The target is the regulatory protein RecX from Flavobacteriales, possibly one domain of it, and the binder is a minibinder of 82 residues.

Target sequence: MDNQNILIKIQRYCAYQERCTAEVVTKLKKLGALESDINKLINDLKNSSFLDEERYAISFAESKFHQKKWGLKKISSHLFQKGIAKEVIEKAISSISSEEISVALSLLYEKKWMSLSNETDPFKRKQKTLRYLLSKGYSYDEISIYFD

Starting binder sequence: SLSMYIAEAEGEITVAIRHDGKKQYFKAPNKILAEARLKAVIEEHEDENIRKAARELLERLRRGELGSDPEKAFEIYFKARQ

Co-folded model of the target and the binder:
């Protein structure tokens, strides 16, 4: 498969949804791109704005926070695993305000607390609720308002 | 039910489509990329109503019939289930 056909197909792949560079590299290999051509194809996609890691990271952060109520630590960890640079990750998560985090955290606390109705010990119920919030990626500082 | 919205603000184009828990949302830095993304949705999305909405939004984009409030698109996609 020549590079023109590969470029058309990878442009459609990027157009369908935001992609990170690692995801595009994997797809290019599946399309039969030569290893020696991958960097040029990635640069071409970035220069034409089909691929943009900042746009990907912002979209990912917004989606995970608003749809799954992930805390910033979990969002950052997953973006890091996708190969997104630290500076880009910091920019992407900075768009989520402390006020939004506080509201989401309050809703998560209440929902998890109520789901634990079979736990009759309120101390254990609170501890289970707090551990859940940590697993969702909220920091110790962010959940500290529920201590005691 | 089917909700759709397309807006342009400061050169950025925002699209949201929602049908019964299936949804599509994107921001594009220009009209050319916005068209490419809408075409990809039309060709590849599994849900016929999402494809139909993407066709309608593509026509609006080509005619310049765009809203100016990207927050409305955000609400359709992210906040409608809360």
């Amino acid at each position: 498969m020549d590079n023109q056909n590969i470029l058309i197909k990878i442009q459609r792949y990027c157009a369908y949804q935001e992609r990170c560079t690692a995801e595009v590299v994997t797809k290019l290999k599946k399309l039969g791109a030569l290893e020696s051509d991958i960097n040029k194809l990635i640069n071409d996609l970035k220069n034409s704005s089909f691929l943009d890691e900042e746009r990907y990271a912002i979209s990912f952060a917004e989606s995970k926070f608003h749809q799954k109520k992930w805390g910033l630590k979990k969002i950052s960890s997953h973006l890091f695993q996708k190969g997104i640079a630290k500076e880009v990750i910091e920019k992407a998560i900075s768009s989520i305000s402390s006020e939004e985090i506080s509201v989401a955290l309050s809703l998560l606390y209440e929902k998890k607390w109520m789901s634990l109705s079979n736990e009759t010990d309120p101390f254990k119920r609170k501890q289970k609720t707090l551990r859940y919030l940590l697993s969702k990626g909220y920091s110790y500082d962010e959940i500290s308002i529920y201590f005691d | 039910s089917l909700s759709m919205y397309i807006a342009e603000a400061e050169g950025e184009i925002t699209v949201a489509i929602r049908h019964d828990g299936k949804k599509q949302y994107f921001k594009a830095p220009n009209k050319i990329l916005a068209e490419a993304r809408l075409k990809a949705v039309i060709e590849e999305h599994e849900d016929e109503n999402i494809r139909k909405a993407a066709r309608e939004l593509l026509e609006r984009l080509r005619r310049g019939e765009l809203g100016s409030d990207p927050e409305k698109a955000f609400e359709i996609y992210f906040k409608a289930r809360q």

Everything that follows is computed, the structures and the outcomes alike: a variant is labelled better or worse by an interface score from a structure prediction model, and no assay has tested any of it.

## Tryptophan in place of Ala36

The first variant puts tryptophan in place of Ala36, in the binder's first helix. It ranks better than the starting design and becomes the running best. Before the mutation, the model cannot settle on where the binder sits, so Ala36 has no contact we can trust. Afterwards, Trp36 lies against Gln11, Ala15 and Phe50 of the target. A likely reason is size and aromaticity: the small methyl group of alanine offers little surface, while the broad indole ring can cover a neighbouring alanine and phenylalanine together.

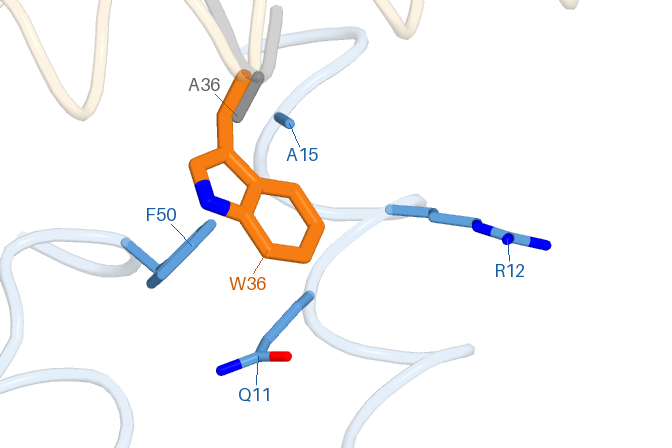
Tryptophan in place of the binder's Ala36, with the old side chain in gray, the new one in orange, and target residues Gln11, Arg12, Ala15 and Phe50 in blue. Only one of the repeated predictions is pictured each time, with dashes for its possible hydrogen bonds; only those that persist from model to model count as bonds in the text.

## Arginine in place of Gln24, tyrosine in place of Phe78

This variant carries two mutations: arginine in place of Gln24, in the third strand, and tyrosine in place of Phe78, in the third helix. The predicted effect of the pair is positive, and both are carried forward. Gln24 has only a marginal contact with the target's Tyr16; Arg24 makes a hydrogen bond to the backbone of that residue. At position 78 the ring keeps the same neighbours, Glu62, Ser63, His66 and Gln67 of the target. Elsewhere, the binder's Arg37 gains a hydrogen bond to the backbone of the target's Ala15. The new polar contacts may account for the gain, but the two mutations arrive together, so neither can be credited alone.

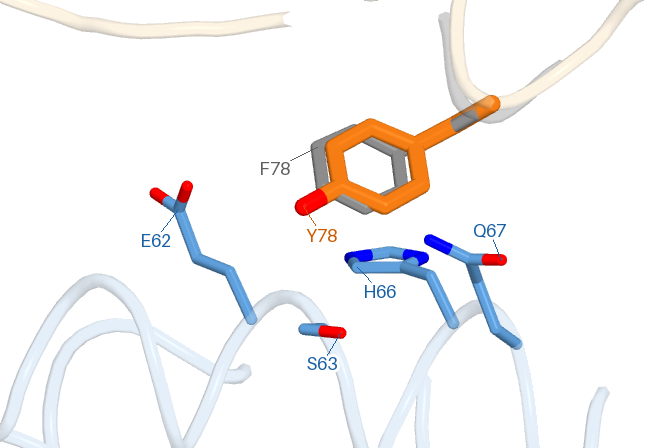
Tyrosine in place of the binder's Phe78, shown with target residues Glu62, Ser63, His66 and Gln67.

## Glutamate in place of Tyr78

Now glutamate replaces the new Tyr78. The variant is far inferior by the score, and the running best stays as it was. Tyr78 had been resting on Glu62, Ser63, His66 and Gln67 of the target. With glutamate there, the model no longer finds a placement it trusts, so no new contacts can be read. Charge offers a plausible explanation: the mutation trades an aromatic ring for a negative group in a place where the target already presents the negative Glu62.

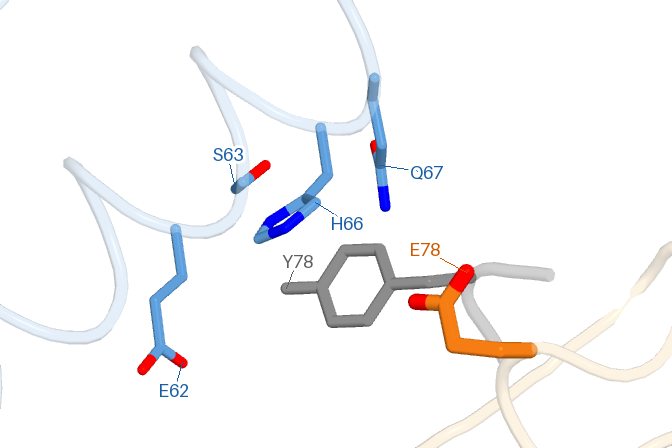
Glutamate in place of the binder's Tyr78, shown with target residues Glu62, Ser63, His66 and Gln67.

## Leucine in place of Pro29, lysine in place of Glu44

Two mutations come together again: leucine in place of Pro29, in a loop, and lysine in place of Glu44, in the first helix. The variant ranks far worse and is set aside. In the running best, Pro29 touches the target's Arg55 and Glu44 lies against the target's Tyr16. In the variant the predicted placement is lost, and both contacts go with it. Lysine reverses the charge at position 44 on a side of the binder that faces the target's Arg12, which may be part of the trouble. Still, the pair cannot be separated, and leucine may matter just as much.

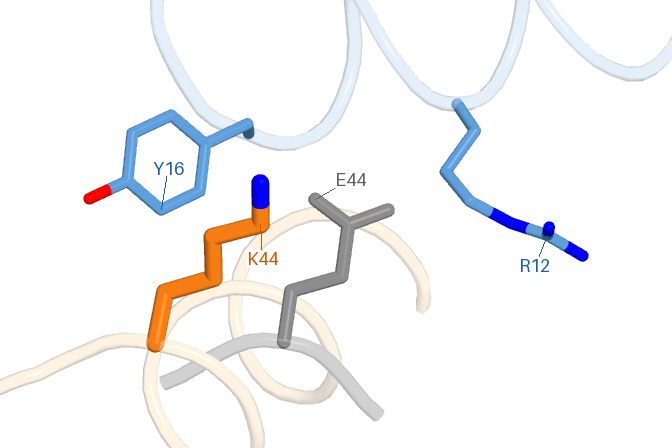
Lysine in place of the binder's Glu44, shown with target residues Arg12 and Tyr16.

## Serine in place of Tyr77

Serine in place of Tyr77, in the third helix, ranks worse than the running best, which is kept. Tyr77 makes a hydrogen bond to the target's Gln67; Ser77 holds no lasting contact with the target at all. The binder's Lys23 now leans on Gln67, but Arg37 loses its hydrogen bond to the backbone of the target's Ala15, and Tyr78 lets go of Glu62. The simplest inference is size: serine keeps a hydroxyl group, but on a side chain probably too short to replace what tyrosine was doing.

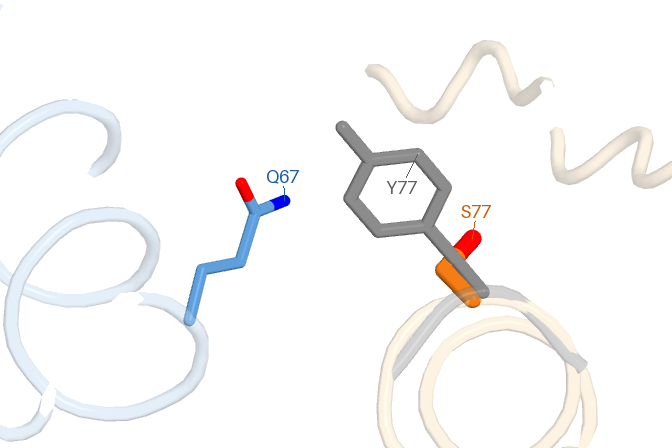
Serine in place of the binder's Tyr77, shown with the target's Gln67.

## Glutamine in place of Arg37

Here glutamine replaces Arg37, in the first helix. The variant is far superior by the score and becomes the running best. On paper that is surprising, because Arg37 seems well employed: it packs against the target's Ala15, makes a hydrogen bond to that residue's backbone and forms a salt bridge with Glu18. It also sits close to the target's Arg55, which carries the same positive charge. Gln37 keeps only the packing on Ala15.

Other contacts shift too. The binder's Arg24 now packs on Tyr16, Pro29 reaches Ser49, and Tyr78 gains a hydrogen bond to the backbone of Ser63, while Trp36 gives up Ala15. Relief from the repulsion with Arg55 may be what pays for the lost salt bridge, though the contacts alone do not prove it.

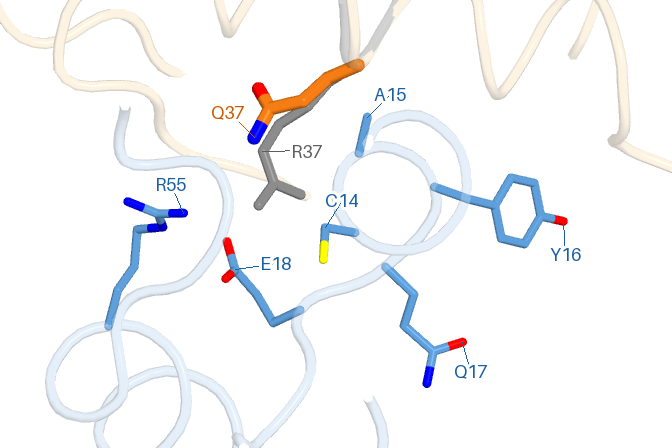
Glutamine in place of the binder's Arg37, shown with target residues Cys14, Ala15, Tyr16, Gln17, Glu18 and Arg55.

## Glutamate in place of Tyr78, on the new background

The glutamate mutation at Tyr78 is tried again, now with Gln37 in place. The predicted effect is negative, and the running best stands. This time the model does place the binder, so we can see what changes. Tyr78 covers Glu62, Ser63, His66 and Gln67 of the target and makes a hydrogen bond to the backbone of Ser63. Glu78 keeps only the contact with His66. As before, a negative side chain is probably a poor neighbour for Glu62, and it lacks the ring's surface.

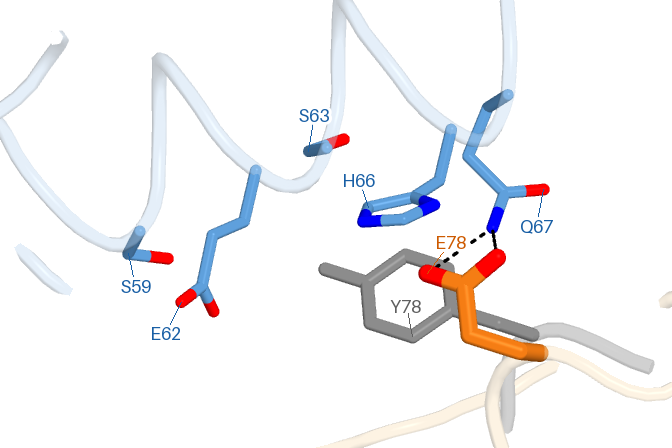
Glutamate in place of the binder's Tyr78 on the background with Gln37, shown with target residues Ser59, Glu62, Ser63, His66 and Gln67.

## Threonine in place of Trp36, glutamine in place of Glu44

Both mutations in this variant lie in the first helix: threonine in place of Trp36 and glutamine in place of Glu44. It ranks far worse, and neither is carried forward. Trp36 spans Gln11, Arg12 and Phe50 of the target, whereas Thr36 holds on to Phe50 alone. At position 44, glutamine rests on the target's Tyr16 just as glutamate did. The visible loss is therefore at position 36, where threonine is much smaller and has no ring. That makes it the likelier cause, but the two were not tested apart.

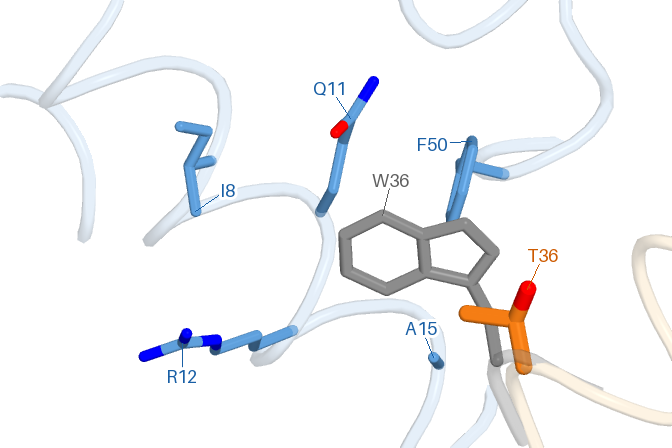
Threonine in place of the binder's Trp36, shown with target residues Ile8, Gln11, Arg12, Ala15 and Phe50.

## Serine in place of Pro29, asparagine in place of Phe74

Next come serine in place of Pro29, in the loop, and asparagine in place of Phe74, in the third helix. The pair is far inferior by the score, and the running best is unchanged. Pro29 had been touching the target's Ser49, and Phe74 the target's His66. The variant has no placement the model trusts, so neither contact can be said to survive. Both mutations replace a nonpolar side chain with a smaller polar one, which plausibly weakens the packing, but how the damage divides between them is unknown.

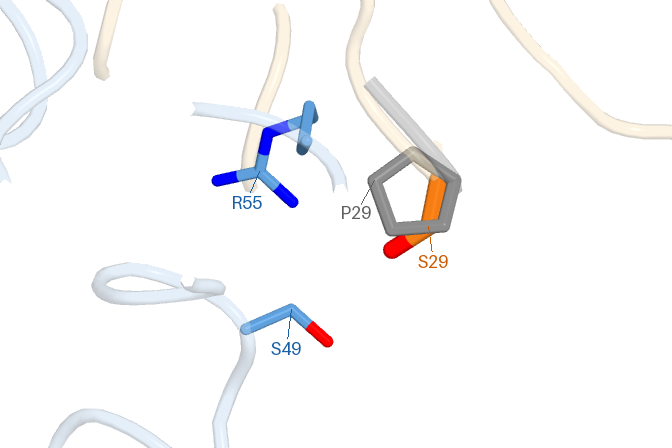
Serine in place of the binder's Pro29, laid onto the earlier design's pose, shown with target residues Ser49 and Arg55.

## Valine in place of Ala40

Valine in place of Ala40, in the first helix, comes out level with the running best, which therefore stays. Ala40 sits against Ala15 and Tyr16 of the target. Val40 keeps Tyr16 and swaps Ala15 for Arg12. Meanwhile the binder's Leu33 loses Ser49, and its Glu44 loses Tyr16. Perhaps the slightly larger side chain gains a little locally and costs a little nearby, for no net change.

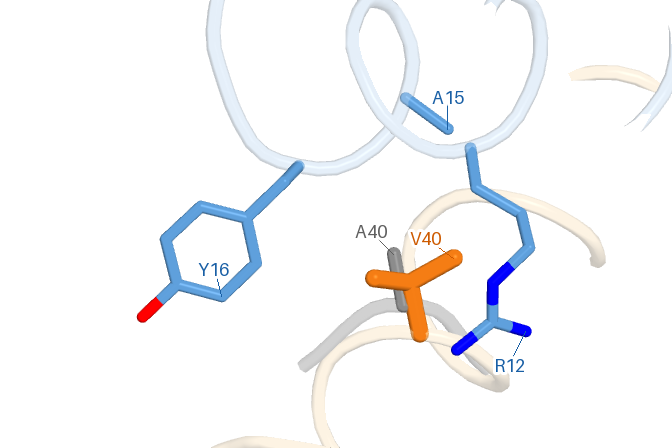
Valine in place of the binder's Ala40, shown with target residues Arg12, Ala15 and Tyr16.

## Serine in place of Ala40, methionine in place of Glu43

The same position changes again, with company: serine in place of Ala40 and methionine in place of Glu43, one residue after the valine site's two neighbours in the same helix. This variant ranks far worse and is dropped. Ala40 had been packing on Ala15 and Tyr16 of the target, and Glu43 had formed a salt bridge with its Arg12. The model now gives no dependable placement. Methionine carries no charge, so it cannot form that salt bridge, which may be a large part of the loss; the serine could contribute as well.

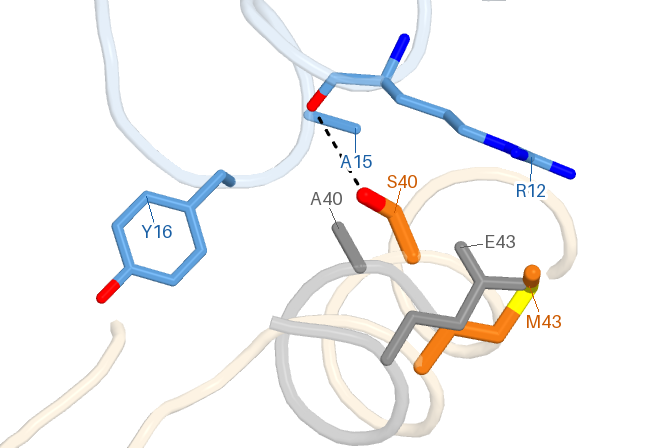
Serine in place of the binder's Ala40 and methionine in place of its Glu43, shown with target residues Arg12, Ala15 and Tyr16.

## Isoleucine in place of Ala40

With isoleucine in place of Ala40, the predicted effect is strongly negative, and the running best holds. Yet the residue itself touches more than before: Arg12 as well as Ala15 and Tyr16 of the target. Pro29 also gains Arg55, Trp36 gains Ala15, and Gln37 makes a hydrogen bond to the backbone of Ala15. Against that, Lys23 loses its hydrogen bond to Gln67, Arg24 loses Tyr16, and Leu33 loses Ser49. One reading is that isoleucine is too bulky here and shifts the binder away from its better arrangement. A longer list of contacts is evidently not the same as a better score.

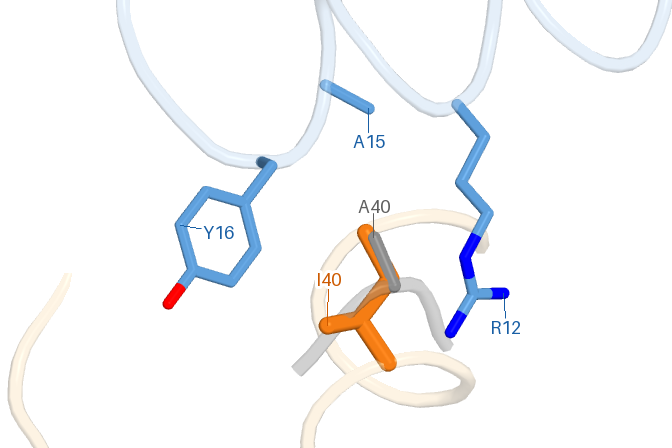
Isoleucine in place of the binder's Ala40, shown with target residues Arg12, Ala15 and Tyr16.

## Leucine in place of Val41

Leucine in place of Val41, also in the first helix, makes essentially no difference by the score, so the running best is kept. Val41 has only a slight contact with the target's Tyr16, while Leu41 packs against it properly. Both side chains are nonpolar and similar in size, so a small effect is reasonable, but the contacts do not say why the extra packing earns nothing.

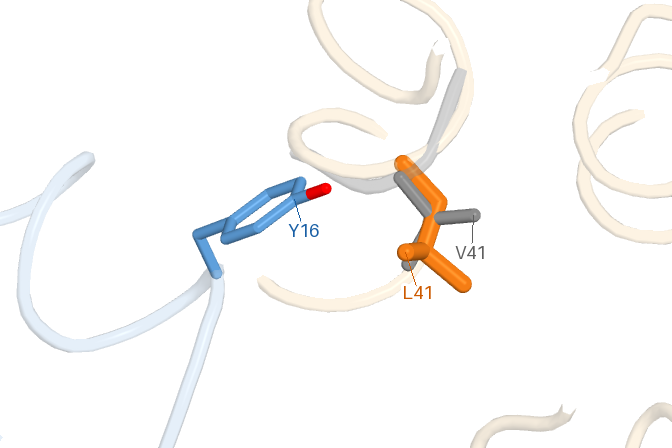
Leucine in place of the binder's Val41, shown with the target's Tyr16.

## Alanine in place of Lys23

Alanine in place of Lys23, in the third strand, ranks about the same as the running best, which stays. Lys23 makes a hydrogen bond to the target's Gln67, and Ala23 has no lasting contact with the target. Losing a polar contact without a penalty suggests that this one adds little, perhaps because a flexible, charged side chain gives up about as much as it gains when it is held in place.

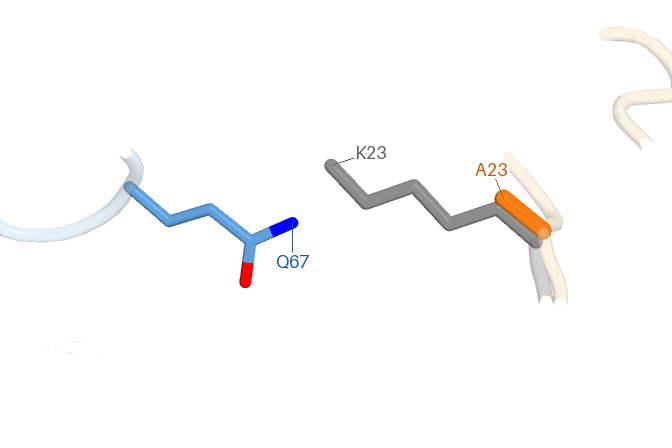
Alanine in place of the binder's Lys23, shown with the target's Gln67.

## Glutamate in place of Phe74

Phe74, in the third helix, now changes by itself, to glutamate. The variant ranks worse, and the running best remains. Phe74 packs on the target's His66; Glu74 instead lies near Glu62, which has the same negative charge. Tyr77 picks up a hydrogen bond to Gln67, but Tyr78 loses both its packing on Ser63 and its hydrogen bond to that residue's backbone. Repulsion from Glu62, together with the missing aromatic ring, is a sensible explanation.

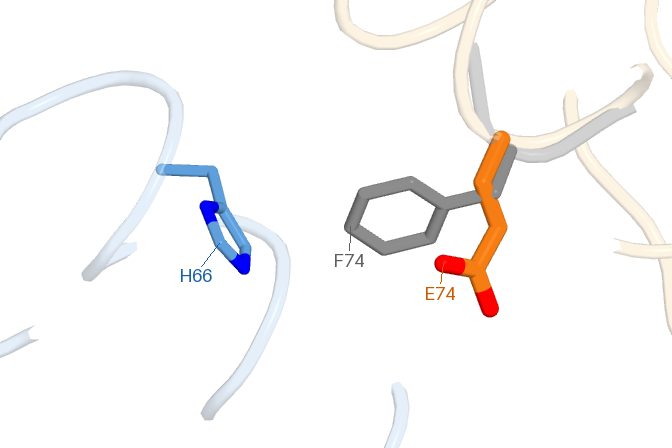
Glutamate in place of the binder's Phe74, shown with the target's His66.

## Asparagine in place of Arg24

Asparagine in place of Arg24, in the third strand, is far inferior by the score and is not kept. Arg24 lies along the target's Tyr16, and Asn24 makes no lasting contact. The binder's Pro29 also loses Ser49, and Tyr78 loses its hydrogen bond to the backbone of Ser63. Asparagine is shorter and uncharged, so it probably cannot cover the tyrosine as arginine does.

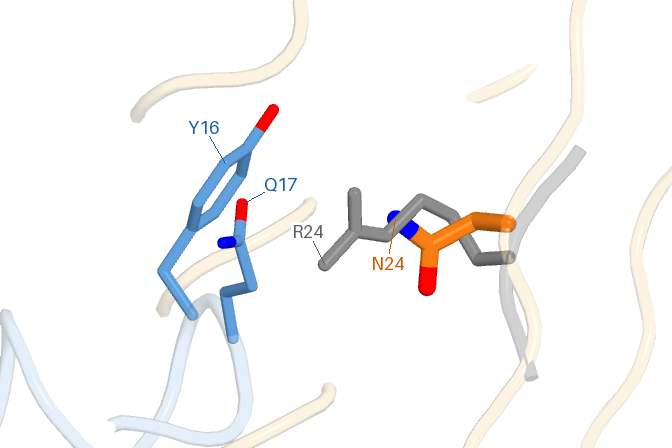
Asparagine in place of the binder's Arg24, shown with target residues Tyr16 and Gln17.

## Phenylalanine in place of His45

Phenylalanine in place of His45, in the loop after the first helix, leaves the score about where it was, and the running best stays. His45 packs on the target's Tyr16, and so does Phe45. One flat aromatic ring replaces another against the same partner, which fits the absence of any clear effect.

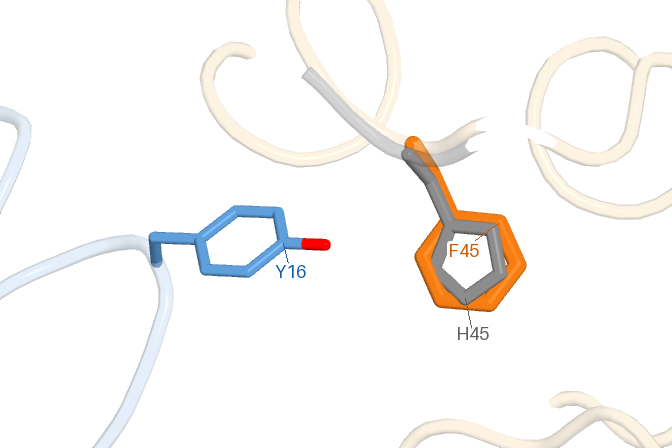
Phenylalanine in place of the binder's His45, shown with the target's Tyr16.

## Arginine in place of Lys23, glutamate in place of Gln37

This variant combines arginine in place of Lys23, in the third strand, with glutamate in place of Gln37, in the first helix. It ranks far worse, and the running best is retained. Lys23 had its hydrogen bond to the target's Gln67, and Gln37 its packing on Ala15; with both changed, the model offers no placement to rely on. Arginine keeps the positive charge at 23, whereas glutamate brings a new negative one to 37, in the neighbourhood of the target's Glu18. That makes glutamate the more suspect of the two, though the pair does not settle it.

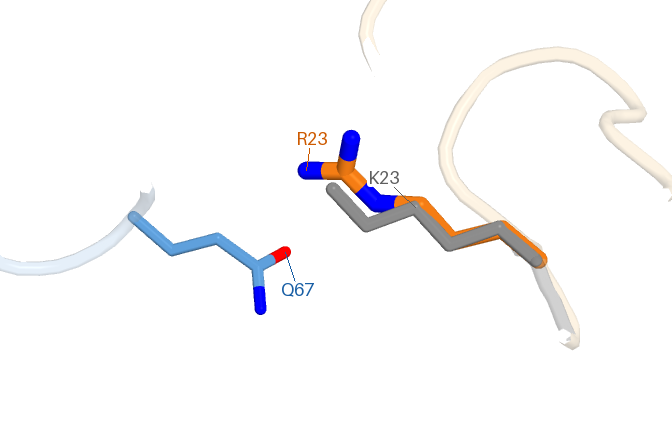
Arginine in place of the binder's Lys23, laid onto the earlier design's pose, shown with the target's Gln67.

## What this target wants from a binder

The best design overall is the one with Trp36, Arg24, Tyr78 and Gln37, and it ranks far better than the starting sequence.

Best binder sequence: SLSMYIAEAEGEITVAIRHDGKKRYFKAPNKILAEWQLKAVIEEHEDENIRKAARELLERLRRGELGSDPEKAFEIYYKARQ

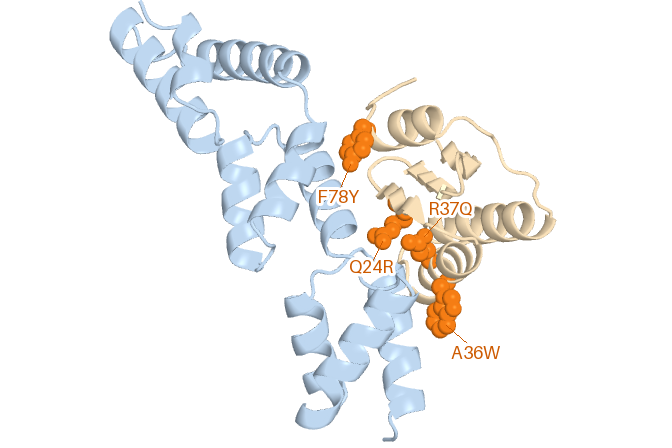
The whole complex, with the target in pale blue, the binder in pale orange, and the side chains that differ from the start as orange spheres.

The predictions favor a first helix that lies along the target's Gln11, Arg12, Ala15, Tyr16 and Phe50. Position 36 wants a large aromatic side chain: tryptophan helped on its own, and threonine did badly, though in company. Position 37 wants a neutral polar one; glutamine clearly beat arginine, and glutamate failed only as part of a pair. Position 40 should stay small, since valine is tolerated and isoleucine is not. Glu43, with its salt bridge to the target's Arg12, looks worth keeping, although it was changed only alongside Ala40.

In the third strand, position 24 favors arginine against the target's Tyr16 over asparagine, while Lys23 can become alanine at no predicted cost. In the third helix, positions 74 and 78 call for aromatic rings against the target's His66 and its neighbours. Glutamate hurt at both, so negative charge near the target's Glu62 is best avoided. Pro29 and Glu44 were changed only in pairs that did badly, so the cautious choice is to leave them alone. Leucine at 41 and phenylalanine at 45 look like neutral choices.

The broader lesson is to match charge and size to each spot before counting contacts: here the model rewarded giving up a salt bridge, and penalized a bulkier side chain that touched more of the target.